An antibody Fv against a DUF2262 domain-containing protein

The target was a DUF2262 domain-containing protein from Rhodothermales, possibly just one domain of it. The site lay across several strands and their neighbouring loops, with a mix of aromatic, hydrophobic and acidic side chains.

Target sequence: MTYAPIDHPRLGRLEYDDYRHWYAGRLGVAEPPATLYVSCDDDGPNLDAADRVVAALDRLREEAEARAVADLLDDKNGNWLGDDDADETAESFRAKMRLQSVVIEPDGGASFSFDDGDLFWGHTIMVYRAPDGTWDEADIAG

Starting antibody: VH: QVQLQQPGAELVQPGTSVRLSCKASGYRFSSVFIHWVKQRPGQGLEWIGEILFSVGKANYNEKFKTKATLTVDKSSSTAYMQLSSLTSEDSAVYYCTRGSGLELYFNYWGQGTLVTVSA VL: DIQMTQSPASLSASVGETVTITCRASGNIGNDLAWYQQKQGKSPQLLVYNAKILADGVPSRFSGSESGTQYSLKINSLQPEDFGSYYCQHNEEGSSTFGSGTKLELK

Predicted complex (target, then binder):
């Protein structure tokens, strides 16, 4: 059985992905827009957690970006510069990041994934927020 | 960070079954696949199948659909593969593996379990 | 289903040489191709994903490229630690296919 699409007053249209067992929708108005994923468990998607994250999206995105700068800027400048590259500053590092997706877990945790703007040569920057609101150390995927 | 722990070896008799384990740690996403890969001595890699950890939904390579059964135990963060009706053709190293994030490539590998089917 | 034809099956080379391993897909797969290295007795390790992107910690002497349905892994200036087996891989939702492998041996 497939799950029916959801029309949520603030999250908008969410379509079920049977392969990943999650709902997917648009996040924000930028082009290309970031994607919202709401993972299901046996009880379905946690739409209340998704709604809380989306309602605070600008603030949480900025917090995730700040955590990425704090954890990864020195690695960028130490290990990921080409011969002609200048060091990144906190401001230039943050300016190159672009939110690609947010995954909402059934327990309310949220994973923020950013396009790296070539900071790490095409890797994804990932920052996780626990259900209690604490941030894990940022990481690069790939 | 992410680690996949597998037992090193299993010695089994023909005609029996064996269940291999793959204990995951450092995991954040519930919608992550664990994949299983077979490698016979001196031979290449064969994909057996995948299982979505969050709900235990599996997809199989048709070649292995009657040989392998994939399950998960979410409470112990462990994926399992049962191999049935063992023959000498099943003697191999079996890896579990996964990608990072939403990607479909495999950047985390278990150390592999050597299954030896002996008469 | 997509088939992956990898060549050569084996290759002998000396330290310092440049080698190229190829993989041909039976249909259009875009950049959904990865390369793995496997040293004797070890698990495979990701080298390249999305056809051309080096995995974390992989030396720049490795590079991936694509032309149509042909994909190449190039290793410049071989080092002693580069000898072993190499596999390409294509993934799609619900299915994965490895190439048959290339054993790279010291001449």

Numbering is sequential along each chain. Antibody residues are labelled heavy or light, and all others belong to the target. Every structure and outcome here came from prediction, not measurement, and real binding may differ. Each variant was built on the best design so far, the baseline, and compared with it.

The first change was heavy S54K, in CDR-H2, and by the model's reckoning it gave a stronger binder. The serine had only grazed Cys40. The lysine packed against His21 and hydrogen-bonded to Ser39 and the backbone of Arg20, His21 and Cys40. Its length and amino group seemed to suit this polar patch, and the variant became the baseline.

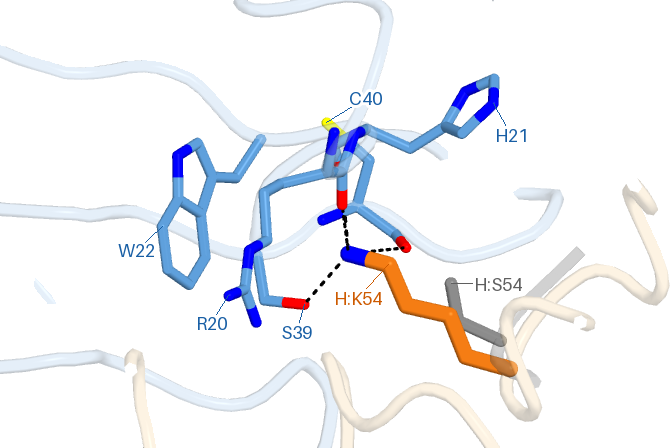
Heavy S54K beside Arg20, His21, Ser39 and Cys40, with the old side chain gray, the new one orange and the target's residues blue. Here and below, any dashes link polar atoms that lie close in one sampled model; the text goes by what most predictions agree on, which may be fewer bonds.

With heavy K54T, predicted target engagement was comparable to the baseline. Threonine gave up the lysine's hydrogen bonds and only brushed Cys40 and Asp41, so those bonds were apparently not essential. New contacts from heavy Phe29 to Glu105 and Tyr128 may have compensated. The lysine stayed.

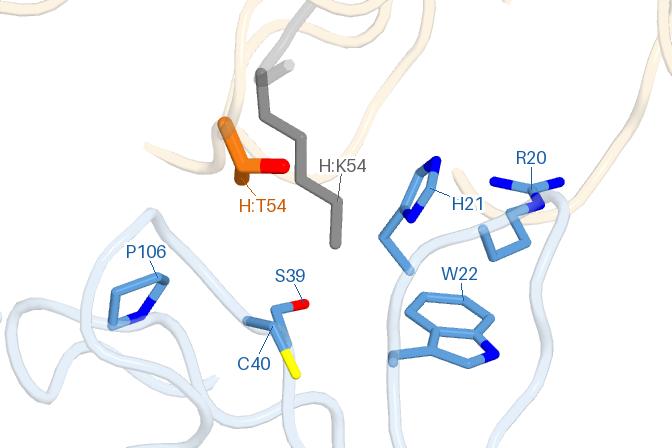
Heavy K54T with Arg20, His21, Ser39 and Cys40.

Given light E93Q, in CDR-L3, the antibody was expected to bind equally well. Glutamine packed on Tyr19 just as glutamate had, suggesting that the charge mattered little. The baseline was unchanged.

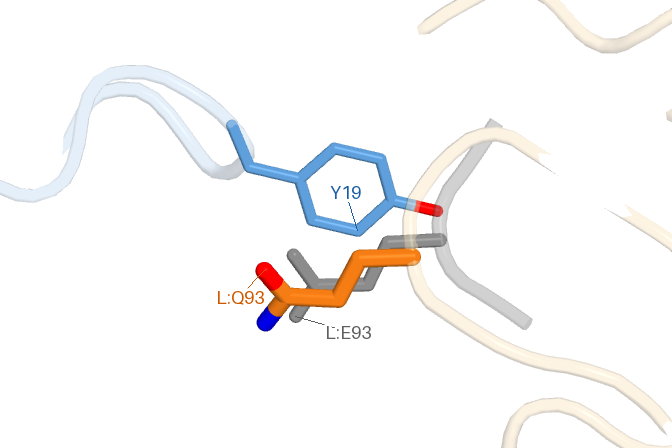
Light E93Q next to Tyr19.

The combination heavy F33I/light E93F compromised predicted affinity and was dropped. In CDR-H1, heavy Ile33 still lay against Tyr19 and Arg20, and light Phe93 still met Tyr19. Farther away, light Tyr49 lost its packing on His123. These contacts offered no clear explanation, and neither change could be blamed individually.

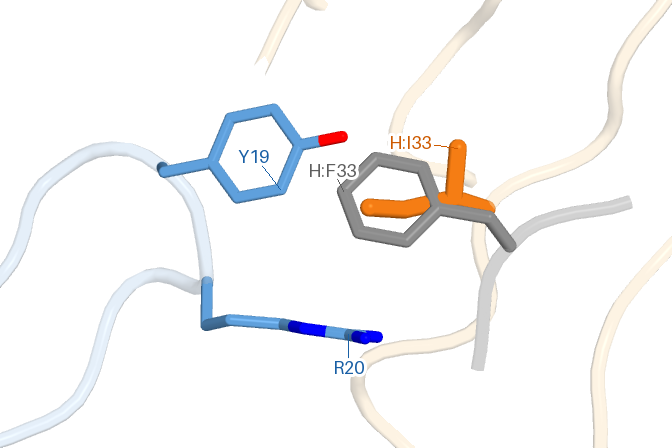
Heavy F33I with Tyr19 and Arg20.

For heavy E50W/K54Y, the computed consequence was a large loss in complex formation. Heavy Glu50 had hydrogen-bonded to Tyr19, and heavy Lys54 to the patch around Ser39. With aromatic rings at both CDR-H2 positions, the model could not place the antibody reliably. Crowding or lost polar contacts at either position could have been responsible, and the pair was discarded.

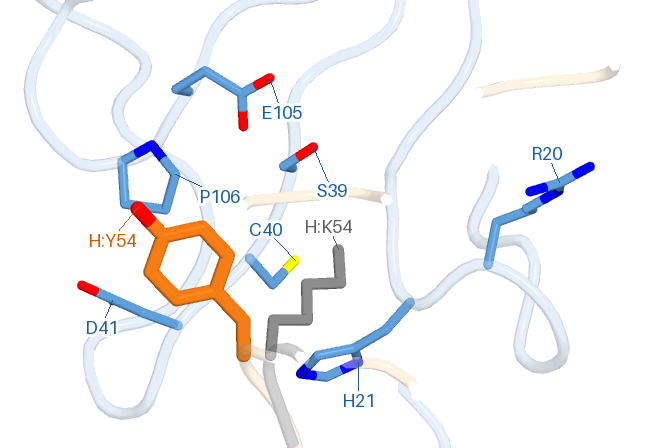
Heavy K54Y among Arg20, His21, Ser39 and Cys40.

Heavy F29Y, in CDR-H1, was modelled as about as good a binder as the baseline. Phenylalanine had rested on Trp22 and Val103, whereas tyrosine rested on Ser111 and Met126. This looked like an even trade of packing partners, and phenylalanine was kept.

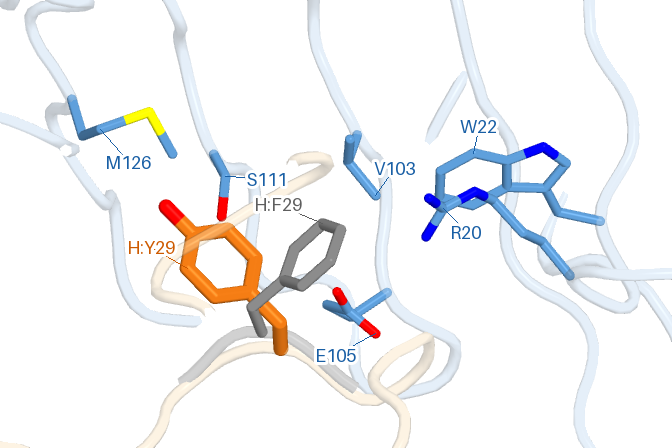
Heavy F29Y with Trp22, Val103, Ser111 and Met126.

With heavy L52Y/light L54F, predicted engagement was greatly reduced. Heavy Leu52, in CDR-H2, had packed on Arg20, while light Leu54, in CDR-L2, had hydrogen-bonded through its backbone to His123. The variant had no dependable docking arrangement, so its contacts could not be read. Either ring may have been too bulky, and neither was retained.

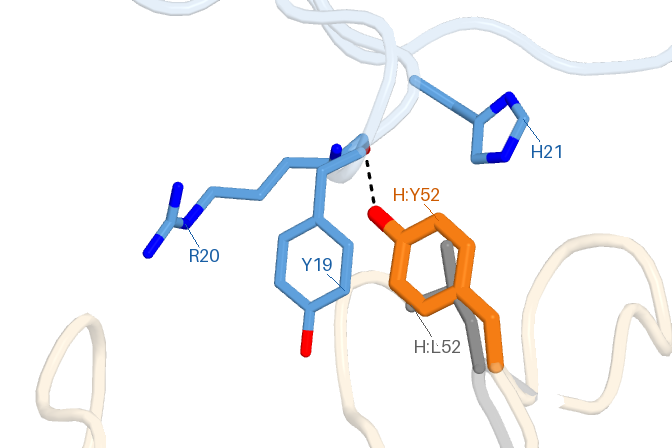
Heavy L52Y near Tyr19, Arg20 and His21.

With heavy F33T alone, the antibody was expected to bind worse. The phenylalanine had covered Tyr19 and Arg20, but threonine scarcely reached Tyr19, and the backbone hydrogen bond from light Gly94 to Tyr19 disappeared. A small polar side chain probably could not replace the ring's broad surface. The baseline stood.

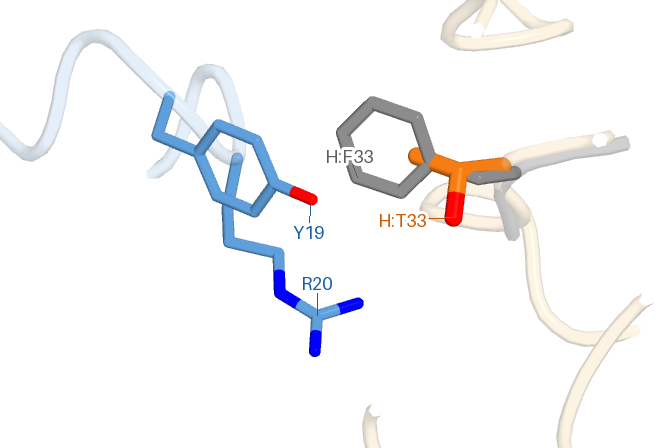
Heavy F33T with Tyr19 and Arg20.

The pair heavy R28Y/light Y49L left predicted affinity about the same. In CDR-H1, heavy Arg28 had packed on Tyr128 and formed a salt bridge with Asp136; its replacement leaned on Glu105 instead. At light framework position 49, leucine kept the contact with Gly142 but lost the hydrogen bond and packing to His123. The lost interactions seemed dispensable, although opposing effects could have cancelled. The pair was not adopted.

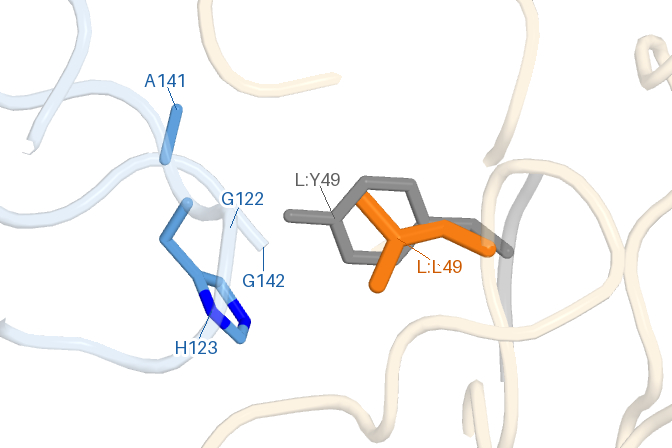
Light Y49L with His123 and Gly142.

For heavy L102Y, in CDR-H3, the computed consequence was a gain in complex formation. Leucine had packed on Trp22 and Tyr37. Tyrosine kept Trp22 and the backbone hydrogen bond to Arg20, and traded Tyr37 for Val103, Ser111 and Met126. It also hydrogen-bonded to Glu105 and Ser111, while heavy Ser31 gained bonds to Glu105. A ring tipped with a hydroxyl plausibly matched this partly greasy, partly polar strand surface. This became the baseline.

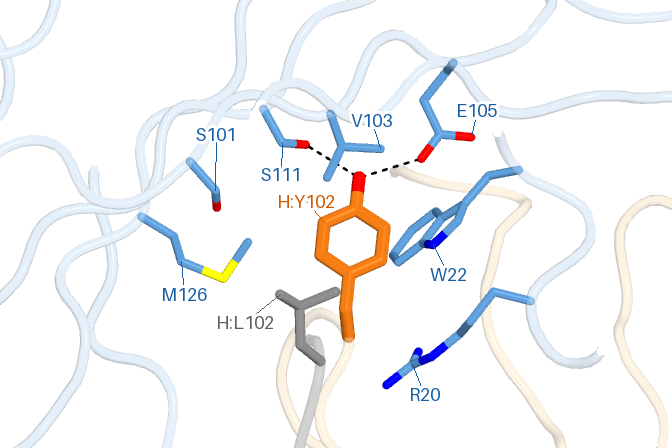
Heavy L102Y with Trp22, Val103, Glu105, Ser111 and Met126.

Heavy L52D was, in the model's estimate, a weaker binder. Leucine had lain against Arg20, but aspartate formed no salt bridge with it and touched His21 instead. Nearby, heavy Lys57 lost its hydrogen bond to the backbone of Asp18. The arginine seemed more useful as a packing surface than as a charge partner, and leucine remained.

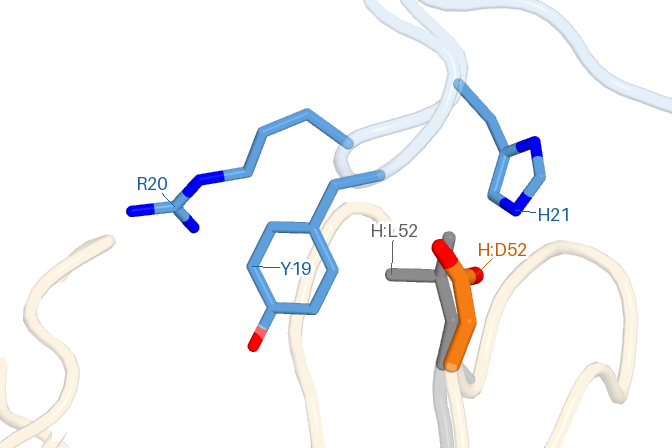
Heavy L52D beside Arg20 and His21.

With light I53H, in CDR-L2, modelled engagement was much the same. Both side chains packed on Gly122, a contact that appeared to demand little specific chemistry. The baseline kept its isoleucine.

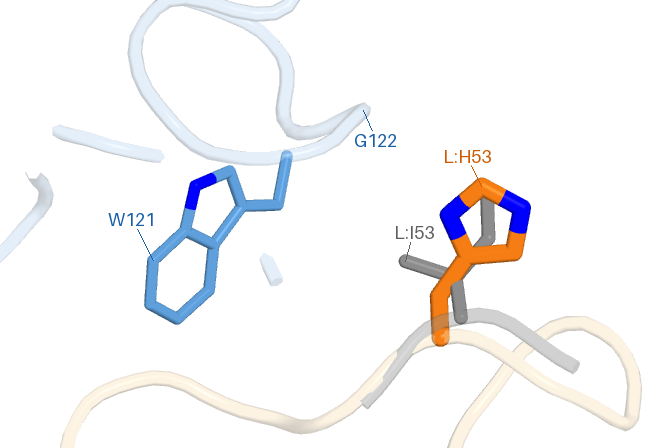
Light I53H near Trp121 and Gly122.

Carrying heavy F33W, the antibody was expected to bind far worse. Tryptophan still packed on Tyr19, but heavy Ser31 lost its hydrogen bonds to Glu105 and came against Trp22. The larger ring may have displaced CDR-H1, though the contacts only partly accounted for so large a drop. Phenylalanine stayed.

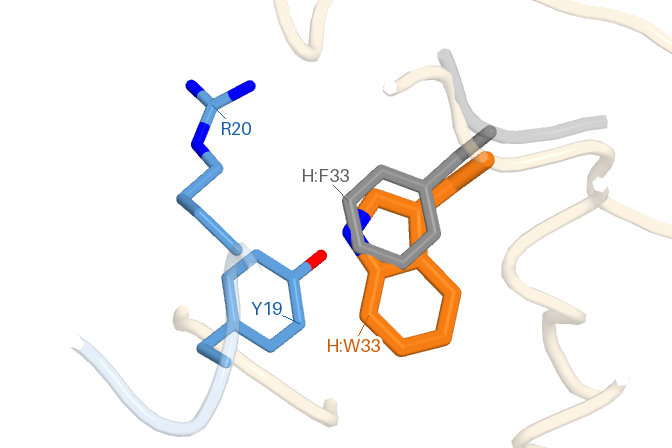
Heavy F33W with Tyr19 and Arg20.

The heavy S100V change, in CDR-H3, severely compromised predicted affinity and was set aside. Serine had packed on Ala141 and hydrogen-bonded to the backbone of Gly142; valine kept only the packing. Heavy Ser31 also lost its backbone bond to Glu105, and light Asp56 came close to the like-charged Asp75. A branched, nonpolar side chain probably sat poorly beside the target's polar C-terminal end.

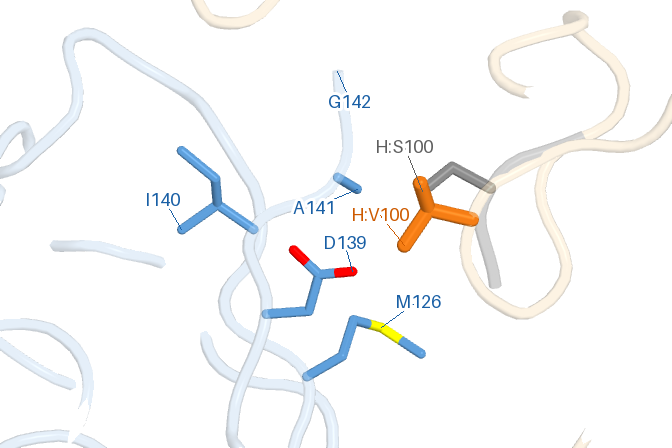
Heavy S100V with Ala141 and Gly142.

For heavy S100K/light Y49L, the computed consequence was a gain in complex formation. Lysine also gave up the bond to Gly142, but it formed a salt bridge with Asp139, hydrogen-bonded to the backbone of Ile140 and packed on Ile140 and Ala141. Light Leu49 again kept Gly142 and let go of His123. Light Asp56 traded its backbone bond with Gly142 for packing on Ile140, close to the like charges of Asp75 and Asp139. The lysine's new polar contacts offered a plausible explanation, but neither change was tried alone. Both were carried forward.

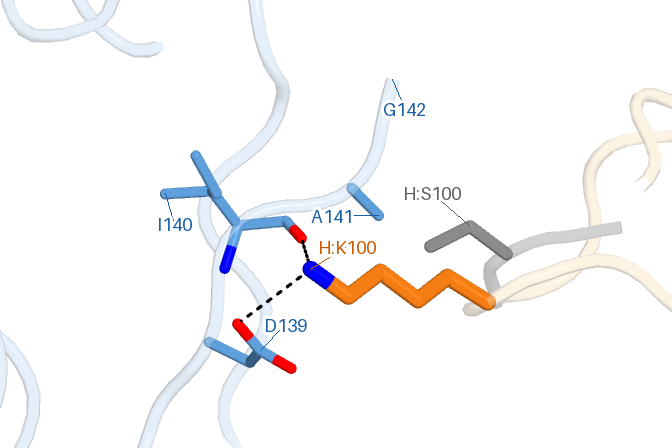
Heavy S100K with Asp139, Ile140, Ala141 and Gly142.

That variant was the best overall. It combined heavy S54K/S100K/L102Y with light Y49L, had a confidently modelled interface, and was predicted to bind far better than the starting antibody.

Final antibody: VH: QVQLQQPGAELVQPGTSVRLSCKASGYRFSSVFIHWVKQRPGQGLEWIGEILFKVGKANYNEKFKTKATLTVDKSSSTAYMQLSSLTSEDSAVYYCTRGKGYELYFNYWGQGTLVTVSA VL: DIQMTQSPASLSASVGETVTITCRASGNIGNDLAWYQQKQGKSPQLLVLNAKILADGVPSRFSGSESGTQYSLKINSLQPEDFGSYYCQHNEEGSSTFGSGTKLELK

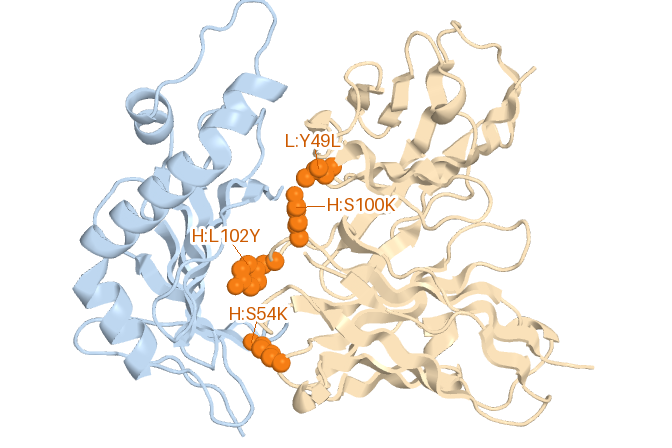
The whole final complex, with the target pale blue, the antibody pale orange and the side chains that differ from the start as orange spheres.

So what did this target want? The predictions favored an interface carried mainly by the heavy chain. At heavy 102, they favored tyrosine, packing across Trp22, Val103 and Met126 while hydrogen-bonding to Glu105 and Ser111. Around Tyr19 and Arg20, they favored phenylalanine at heavy 33 and a hydrophobic leucine at heavy 52. At heavy 54, lysine beat serine, although threonine did about as well. At heavy 100, they favored a side chain able to donate hydrogen bonds, with lysine reaching Asp139 in the design that also carried light Leu49. Heavy 29 and light 53 and 93 tolerated the single changes tried.

The predictions argued against threonine or tryptophan at heavy 33, aspartate at heavy 52 and valine at heavy 100. They also disfavored both paired changes that put large rings into CDR-H2.